# Shaping a nanobody against an almond disease resistance protein

The starting design is a 123-residue nanobody that rests against a helical stretch of its target, a CC-NBS-LRR class disease resistance protein from Prunus dulcis.

Target sequence, possibly a single domain: MANLAKLEFAALDLSGDNYLSWVLDAKIHLRANGLGQTIVDENDASPEENAKAMIFLRRHIHEALKSEYVVVDEPLVLWKALGERYDHQRTVTLPRARYE

Starting nanobody: QVKLEESGGGSVQAGGSLRLSCAASGHTYGILLMGWFRQVPGKEREGVARIYTSYGTTWYADSVRDRFTISQDNAKNTVYLQMNSLKLEDTAIYYCTLWEIDLPGGTILGDVWGQGTQVTVSS

All structures and outcomes here are computed predictions, and none comes from an experiment. Residues are numbered sequentially along each chain, not by an antibody scheme.

The binder's CDR3 lays W99, I101 and I108 over target L24, K27, I28, R31 and A32. Two salt bridges flank this patch, joining binder R50 to target D25 and binder D111 to target R31. The framework also takes part, with F37, R45 and W113 gathered around target A32. Each round changes the reference, meaning the best design so far.

## The CDR loops and target residues 24 to 96

Round 1. Can I101K with G110Q be regarded as beneficial for engaging the target?

Prediction: No, the pair is detrimental. Binder I101 lies against target L24, and binder G110 grazes target R31, but the variant cannot be placed reliably. A charge beside leucine may be unfavorable, though losing glycine's flexibility could also matter.

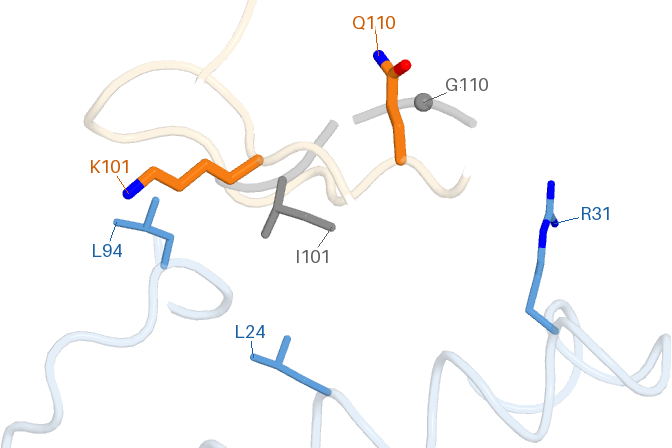
I101K and G110Q near target L24, R31 and L94, with old side chains gray, new ones orange and target residues blue. Each close-up shows one of several predicted models, with close polar atoms joined by dashes; some don't hold up in repeat predictions, and the text doesn't count them.

Round 2. Does a variant with Y52F and Y55D bind less or more avidly than the reference?

Prediction: More avidly in the model, and it becomes the reference. In CDR2, Y52 only brushes target L24 and L94, whereas F52 settles against target P95. Binder D55 edges toward target R96, a plausible charge match, where tyrosine has no lasting contact. Binder R50 gains a hydrogen bond to target H29, while binder W99 leaves target A32. Neither change can be credited alone.

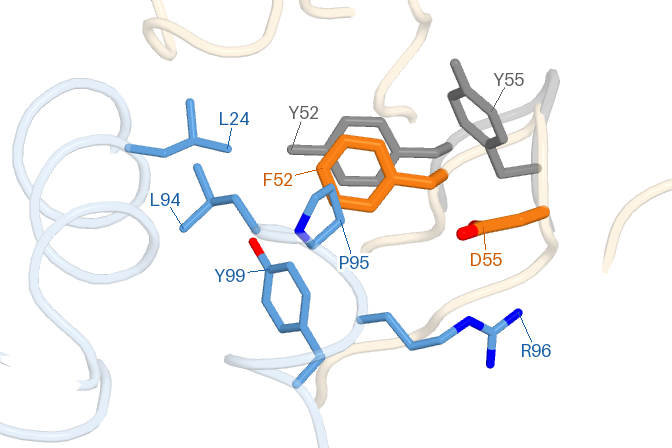
Y52F and Y55D near target L24, L94, P95 and R96.

Round 3. With T57M and I108Y, would the binder hold the target more firmly?

Prediction: No, the expected hold is far weaker. Binder T57 skims target P95, while binder I108 nestles among target K27, I28 and R31. No dependable arrangement emerges afterward. Tyrosine may be too bulky for that niche, but methionine could share the blame.

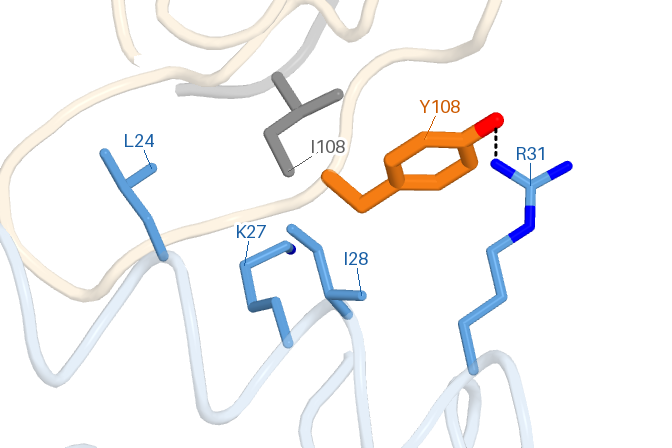
I108Y near target L24, K27, I28 and R31.

Round 4. Can L103Y with P104M be considered beneficial?

Prediction: No, it is highly detrimental. In CDR3, L103 leans on target L94 and P104 just reaches target V92. The variant has no clear placement, perhaps because removing proline loosens the loop or the larger ring fits poorly.

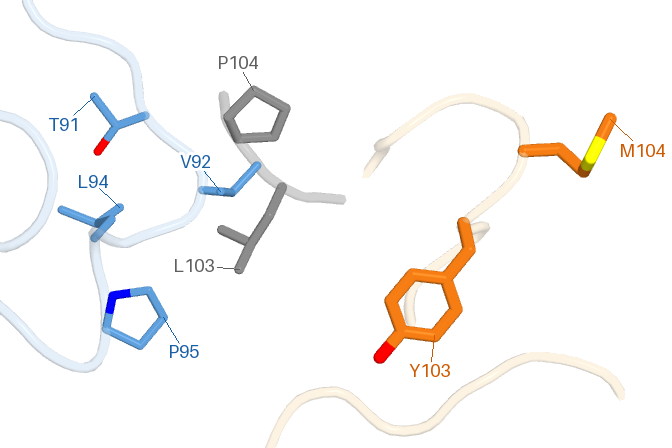
L103Y and P104M laid onto the reference pose, near target T91, V92, L94 and P95.

Round 5. Is binding less or more avid with Y29F and D55Y?

Prediction: Far less avid, with no trustworthy modelled pose. Binder Y29, in CDR1, has no stable partner, and binder D55 only grazes target R96. Such light contact does not explain so large a loss, especially as the starting design carries Y55.

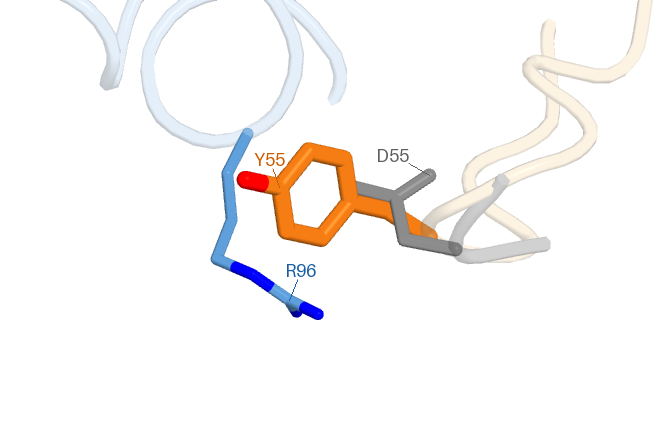
D55Y laid onto the reference pose, near target R96.

## CDR3 along the target helix

Round 6. Would L109K give the binder a firmer hold?

Prediction: No, the computed hold is less firm. Binder L109 makes no persistent contact, while lysine comes just within reach of target R31. Repulsion between the two positive charges is a possible cause.

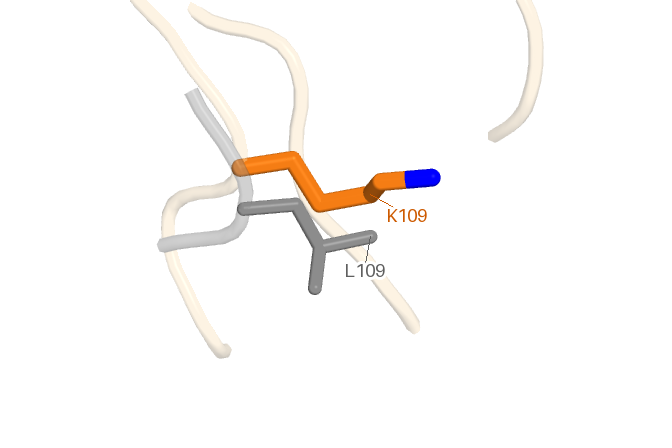
L109K, with no target residue close enough to be drawn.

Round 7. Do L32T and G106A together benefit engagement?

Prediction: Yes, they are beneficial, and both are carried forward. Binder G106 sits loosely by target L24 and K27 in the reference; alanine presses on L24 and makes a backbone hydrogen bond to K27. Binder W59 also gains contact with target F9. The added methyl group plausibly suits the leucine surface, though T32 in CDR1 may help indirectly, despite no steady contact before or after.

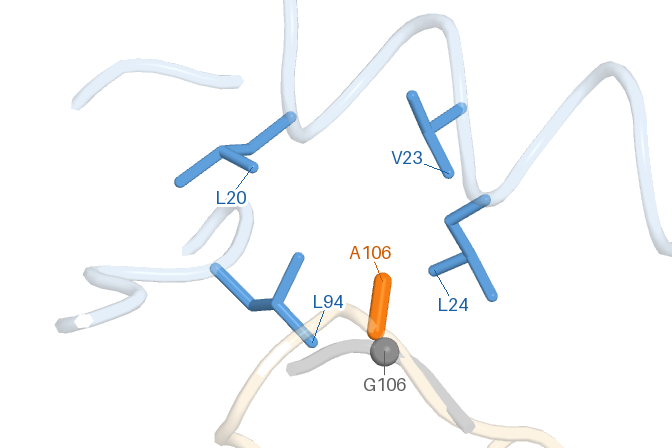
G106A near target L20, V23, L24 and L94.

Round 8. Does the variant with W99S and D111H bind less or more avidly?

Prediction: Far less avidly, and its modelled position is uncertain. The binder gives up both the large ring covering target I28 and R31 and the acid paired with R31. Either loss could be responsible.

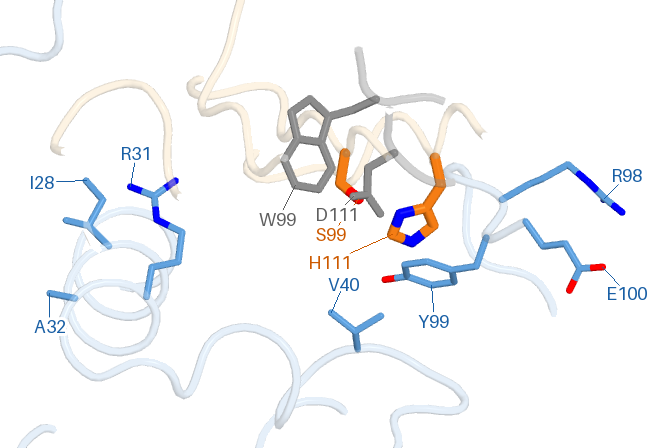
W99S and D111H near target I28, R31 and A32.

Round 9. With T107D, would the binder hold on more firmly?

Prediction: No, the expected hold is about the same, so T107 stays. This binder threonine scarcely meets target K27, whereas aspartate forms a salt bridge with it. The cost of drawing water away from the charges may offset their attraction.

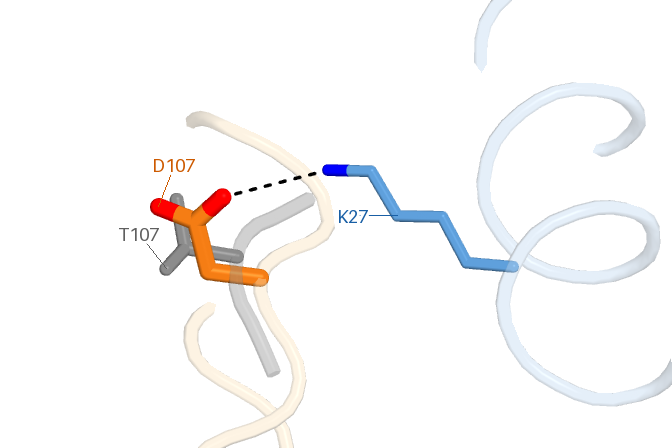
T107D beside target K27.

Round 10. Can T57N with A106Y be counted as beneficial?

Prediction: No, it is detrimental. Binder Y106 keeps alanine's contacts with target L24 and K27 and adds L20, while binder position 57 loses its faint touch on target Y99. The pose shifts, and binder F52 meets target L24. The added packing may come at the expense of overall fit.

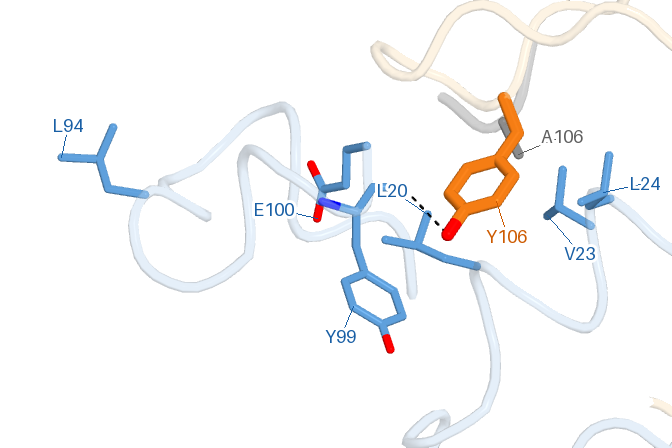
A106Y near target L20, V23 and L24.

Round 11. Is the T107I variant a less or more avid binder?

Prediction: About equally avid in the model, so the reference stands. Like threonine, isoleucine merely brushes target K27, apparently finding little nonpolar surface to use. Binder E46 gains packing against target E8, while binder W59 loses it with target E8 and F9.

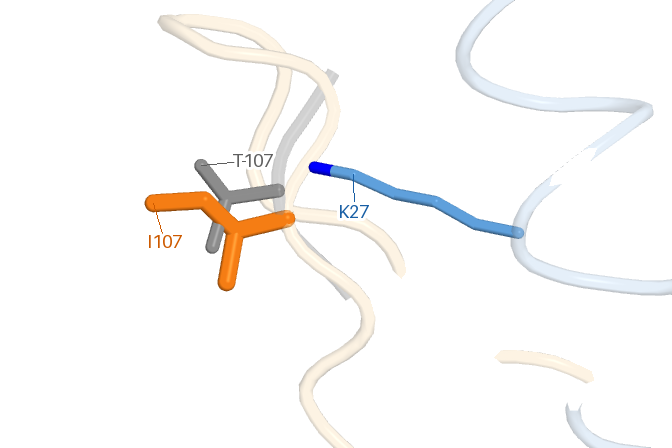
T107I beside target K27.

## CDR1 and its neighboring loops

Round 12. Would L33V, T57S and T107D together make the hold firmer?

Prediction: Yes, the computed hold is firmer, and all three enter the reference. Binder V33 fits against target I28, which leucine hardly reaches, and binder D107 bridges to target K27. Binder position 57 trades a light touch on target Y99 for one on P95. The pose shifts: binder I31, E46 and F52 gain target A97, E8 and L24 respectively, and binder W59 loses E8. Since T107D alone is neutral, the gain probably needs at least one of its companions.

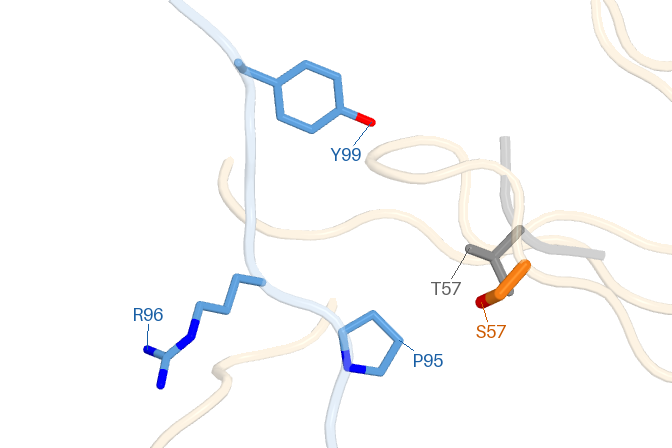
T57S near target P95, R96 and Y99.

Round 13. Can I31N be regarded as beneficial for engagement?

Prediction: Yes, it is beneficial and is kept. Binder I31 rests on target A97, while asparagine has no regular partner. Elsewhere, binder A106 gains target V23, and binder I108 adds a backbone hydrogen bond to target R31. Binder F52 and P104 lose their links to target P95 and R90. The benefit seems indirect, perhaps a closer seating on the helix.

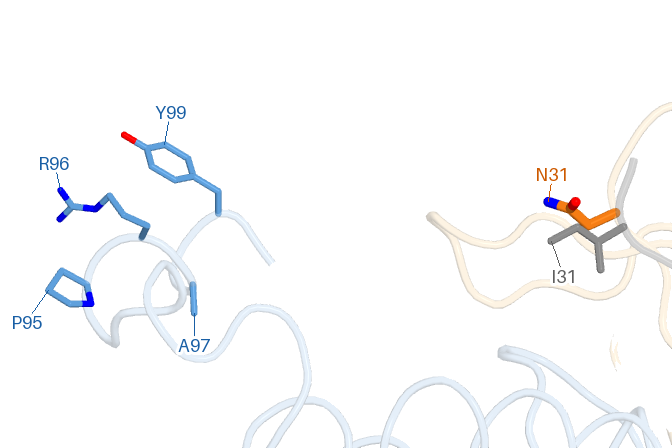
I31N near target P95, R96, A97 and Y99.

## The helix face around target K27 and I28

Round 14. Does I108D make binding less or more avid?

Prediction: Far less avid, with no reliable computed pose. Binder I108 lies against target I28, K27 and R31. Although the last two are positive, their long carbon stems probably call for a nonpolar partner here, which aspartate is not.

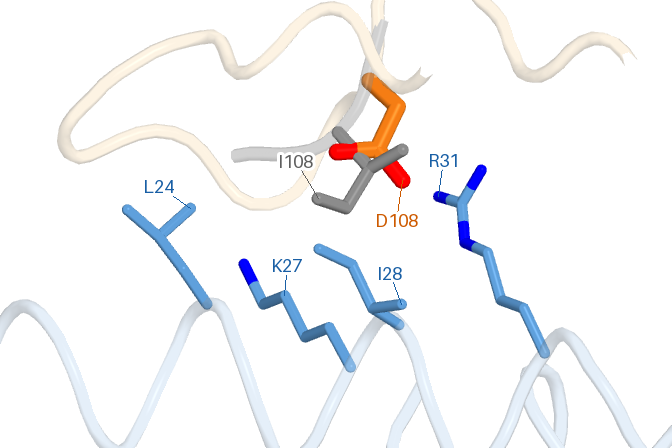
I108D laid onto the reference pose, near target L24, K27, I28 and R31.

Round 15. With V33I, F52L and W99F, would the binder grip more firmly?

Prediction: No, the expected grip is far weaker. Binder I33 loosens on target I28, binder L52 loses target S21 and L24, and binder F99 keeps target I28 but not R31. Binder F37, E44 and W59 also lose contacts with target H29, K52 and A10. All three replacements are hydrophobic, which suggests that size and shape matter too.

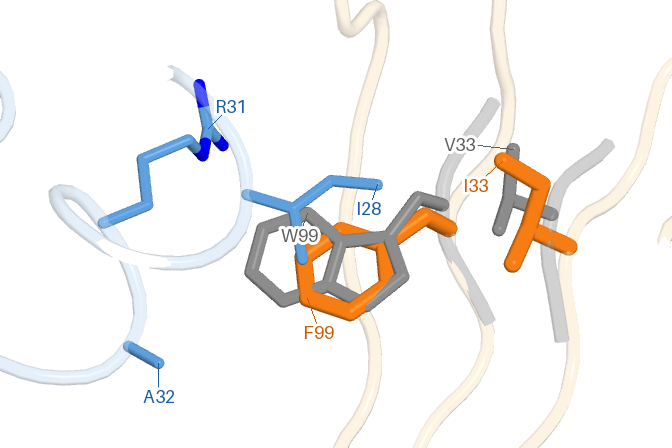
W99F and V33I near target I28, R31 and A32.

Round 16. Are I101L and A106V beneficial as a pair?

Prediction: No, they are inconsequential and are not kept. Binder L101 still covers target L24, and binder V106 adds target L20 to alanine's contacts. That gain may be cancelled as binder E44 loses its salt bridge to target K52 and binder I108 its packing with target K27.

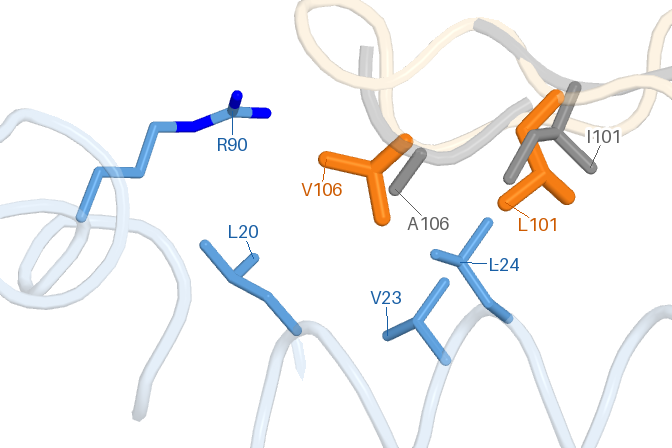
A106V and I101L near target L20, V23 and L24.

Round 17. Does a variant with W99I and D107N bind less or more avidly?

Prediction: Far less avidly, and the model cannot settle its position. Isoleucine lacks the broad ring that spans target I28 and R31, and asparagine lacks the charge that pairs with target K27. Their effects cannot be separated here.

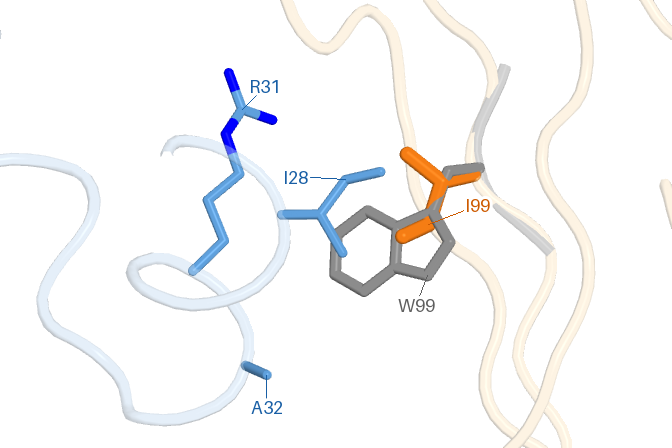
W99I laid onto the reference pose, near target I28, R31 and A32.

Round 18. Would D107Q alone give a firmer hold?

Prediction: No, the computed hold is far less firm, with no convincing pose. Neutral glutamine cannot keep the salt bridge to target K27. Yet threonine and isoleucine match aspartate in an earlier reference, so either the bridge matters more in the shifted pose or glutamine brings its own penalty.

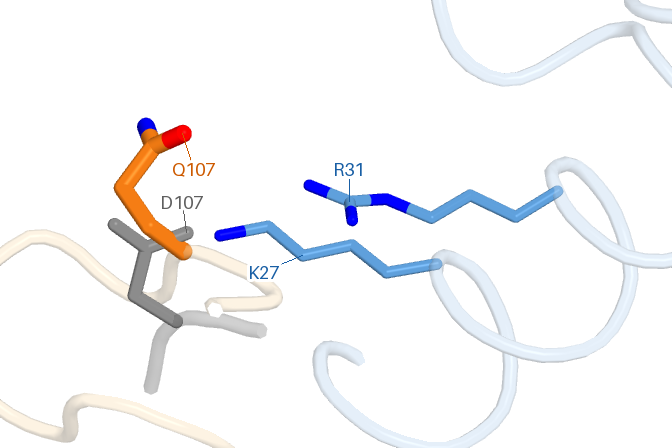
D107Q laid onto the reference pose, near target K27 and R31.

Round 19. Can W99G be considered beneficial?

Prediction: No, it is highly detrimental and leaves the placement unresolved. Glycine removes the whole side chain that covers target I28 and R31, and may also slacken CDR3. This single change points directly to the importance of binder W99.

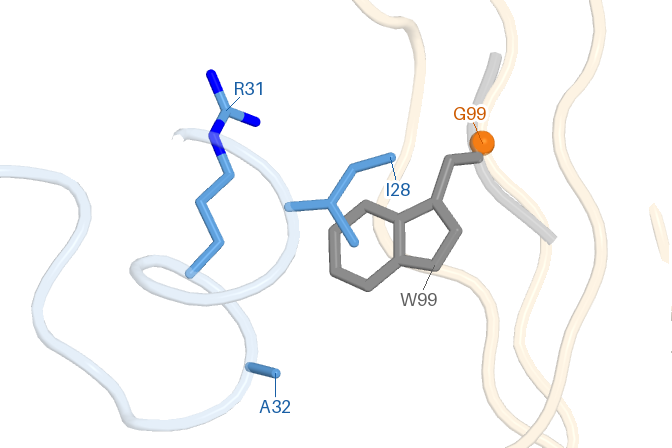
W99G laid onto the reference pose, near target I28, R31 and A32.

## The whole interface

The best design is the reference from round 13, which carries I31N, L32T, L33V, Y52F, Y55D, T57S, G106A and T107D. It is predicted to be far better than the start, and its interface is modelled with confidence.

Final sequence: QVKLEESGGGSVQAGGSLRLSCAASGHTYGNTVMGWFRQVPGKEREGVARIFTSDGSTWYADSVRDRFTISQDNAKNTVYLQMNSLKLEDTAIYYCTLWEIDLPGADILGDVWGQGTQVTVSS

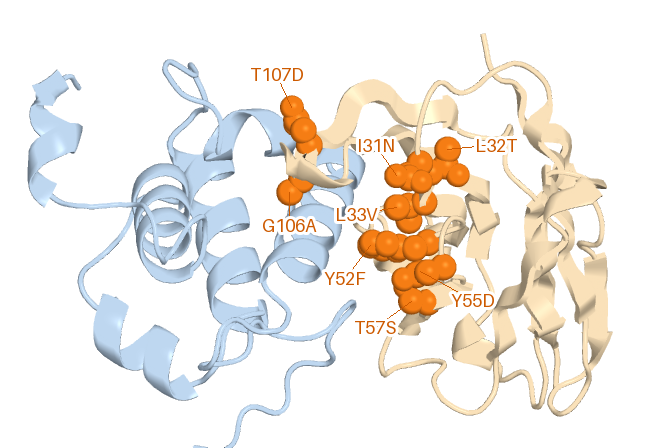
The final complex, with the target pale blue, the binder pale orange and side chains that differ from the start as orange spheres.

What does this target want from a binder?

The predictions favor closely fitted nonpolar cover over the target helix from S21 to A32. On the binder, that means tryptophan at 99 and isoleucine at 108, supported by valine at 33, phenylalanine at 52, isoleucine or leucine at 101, and a small side chain such as alanine or valine at 106.

Around this core, the favored design pairs binder R50, D107 and E44 with target D25, K27 and K52. Binder F37, R45 and W113 surround target A32, while binder E46, G47, W59 and D62 follow the target loop from K6 to A10. Of these surrounding positions only 107 is varied, and the value of its acid appears to depend on context.

The predictions argue against shrinking binder W99, putting an acid at 108 or placing lysine at 109. Lysine at 101 and tyrosine at 106 or 108 also look unfavorable, though each is seen only alongside another change. Overall, they favor preserving the fit on the helix over simply adding contacts.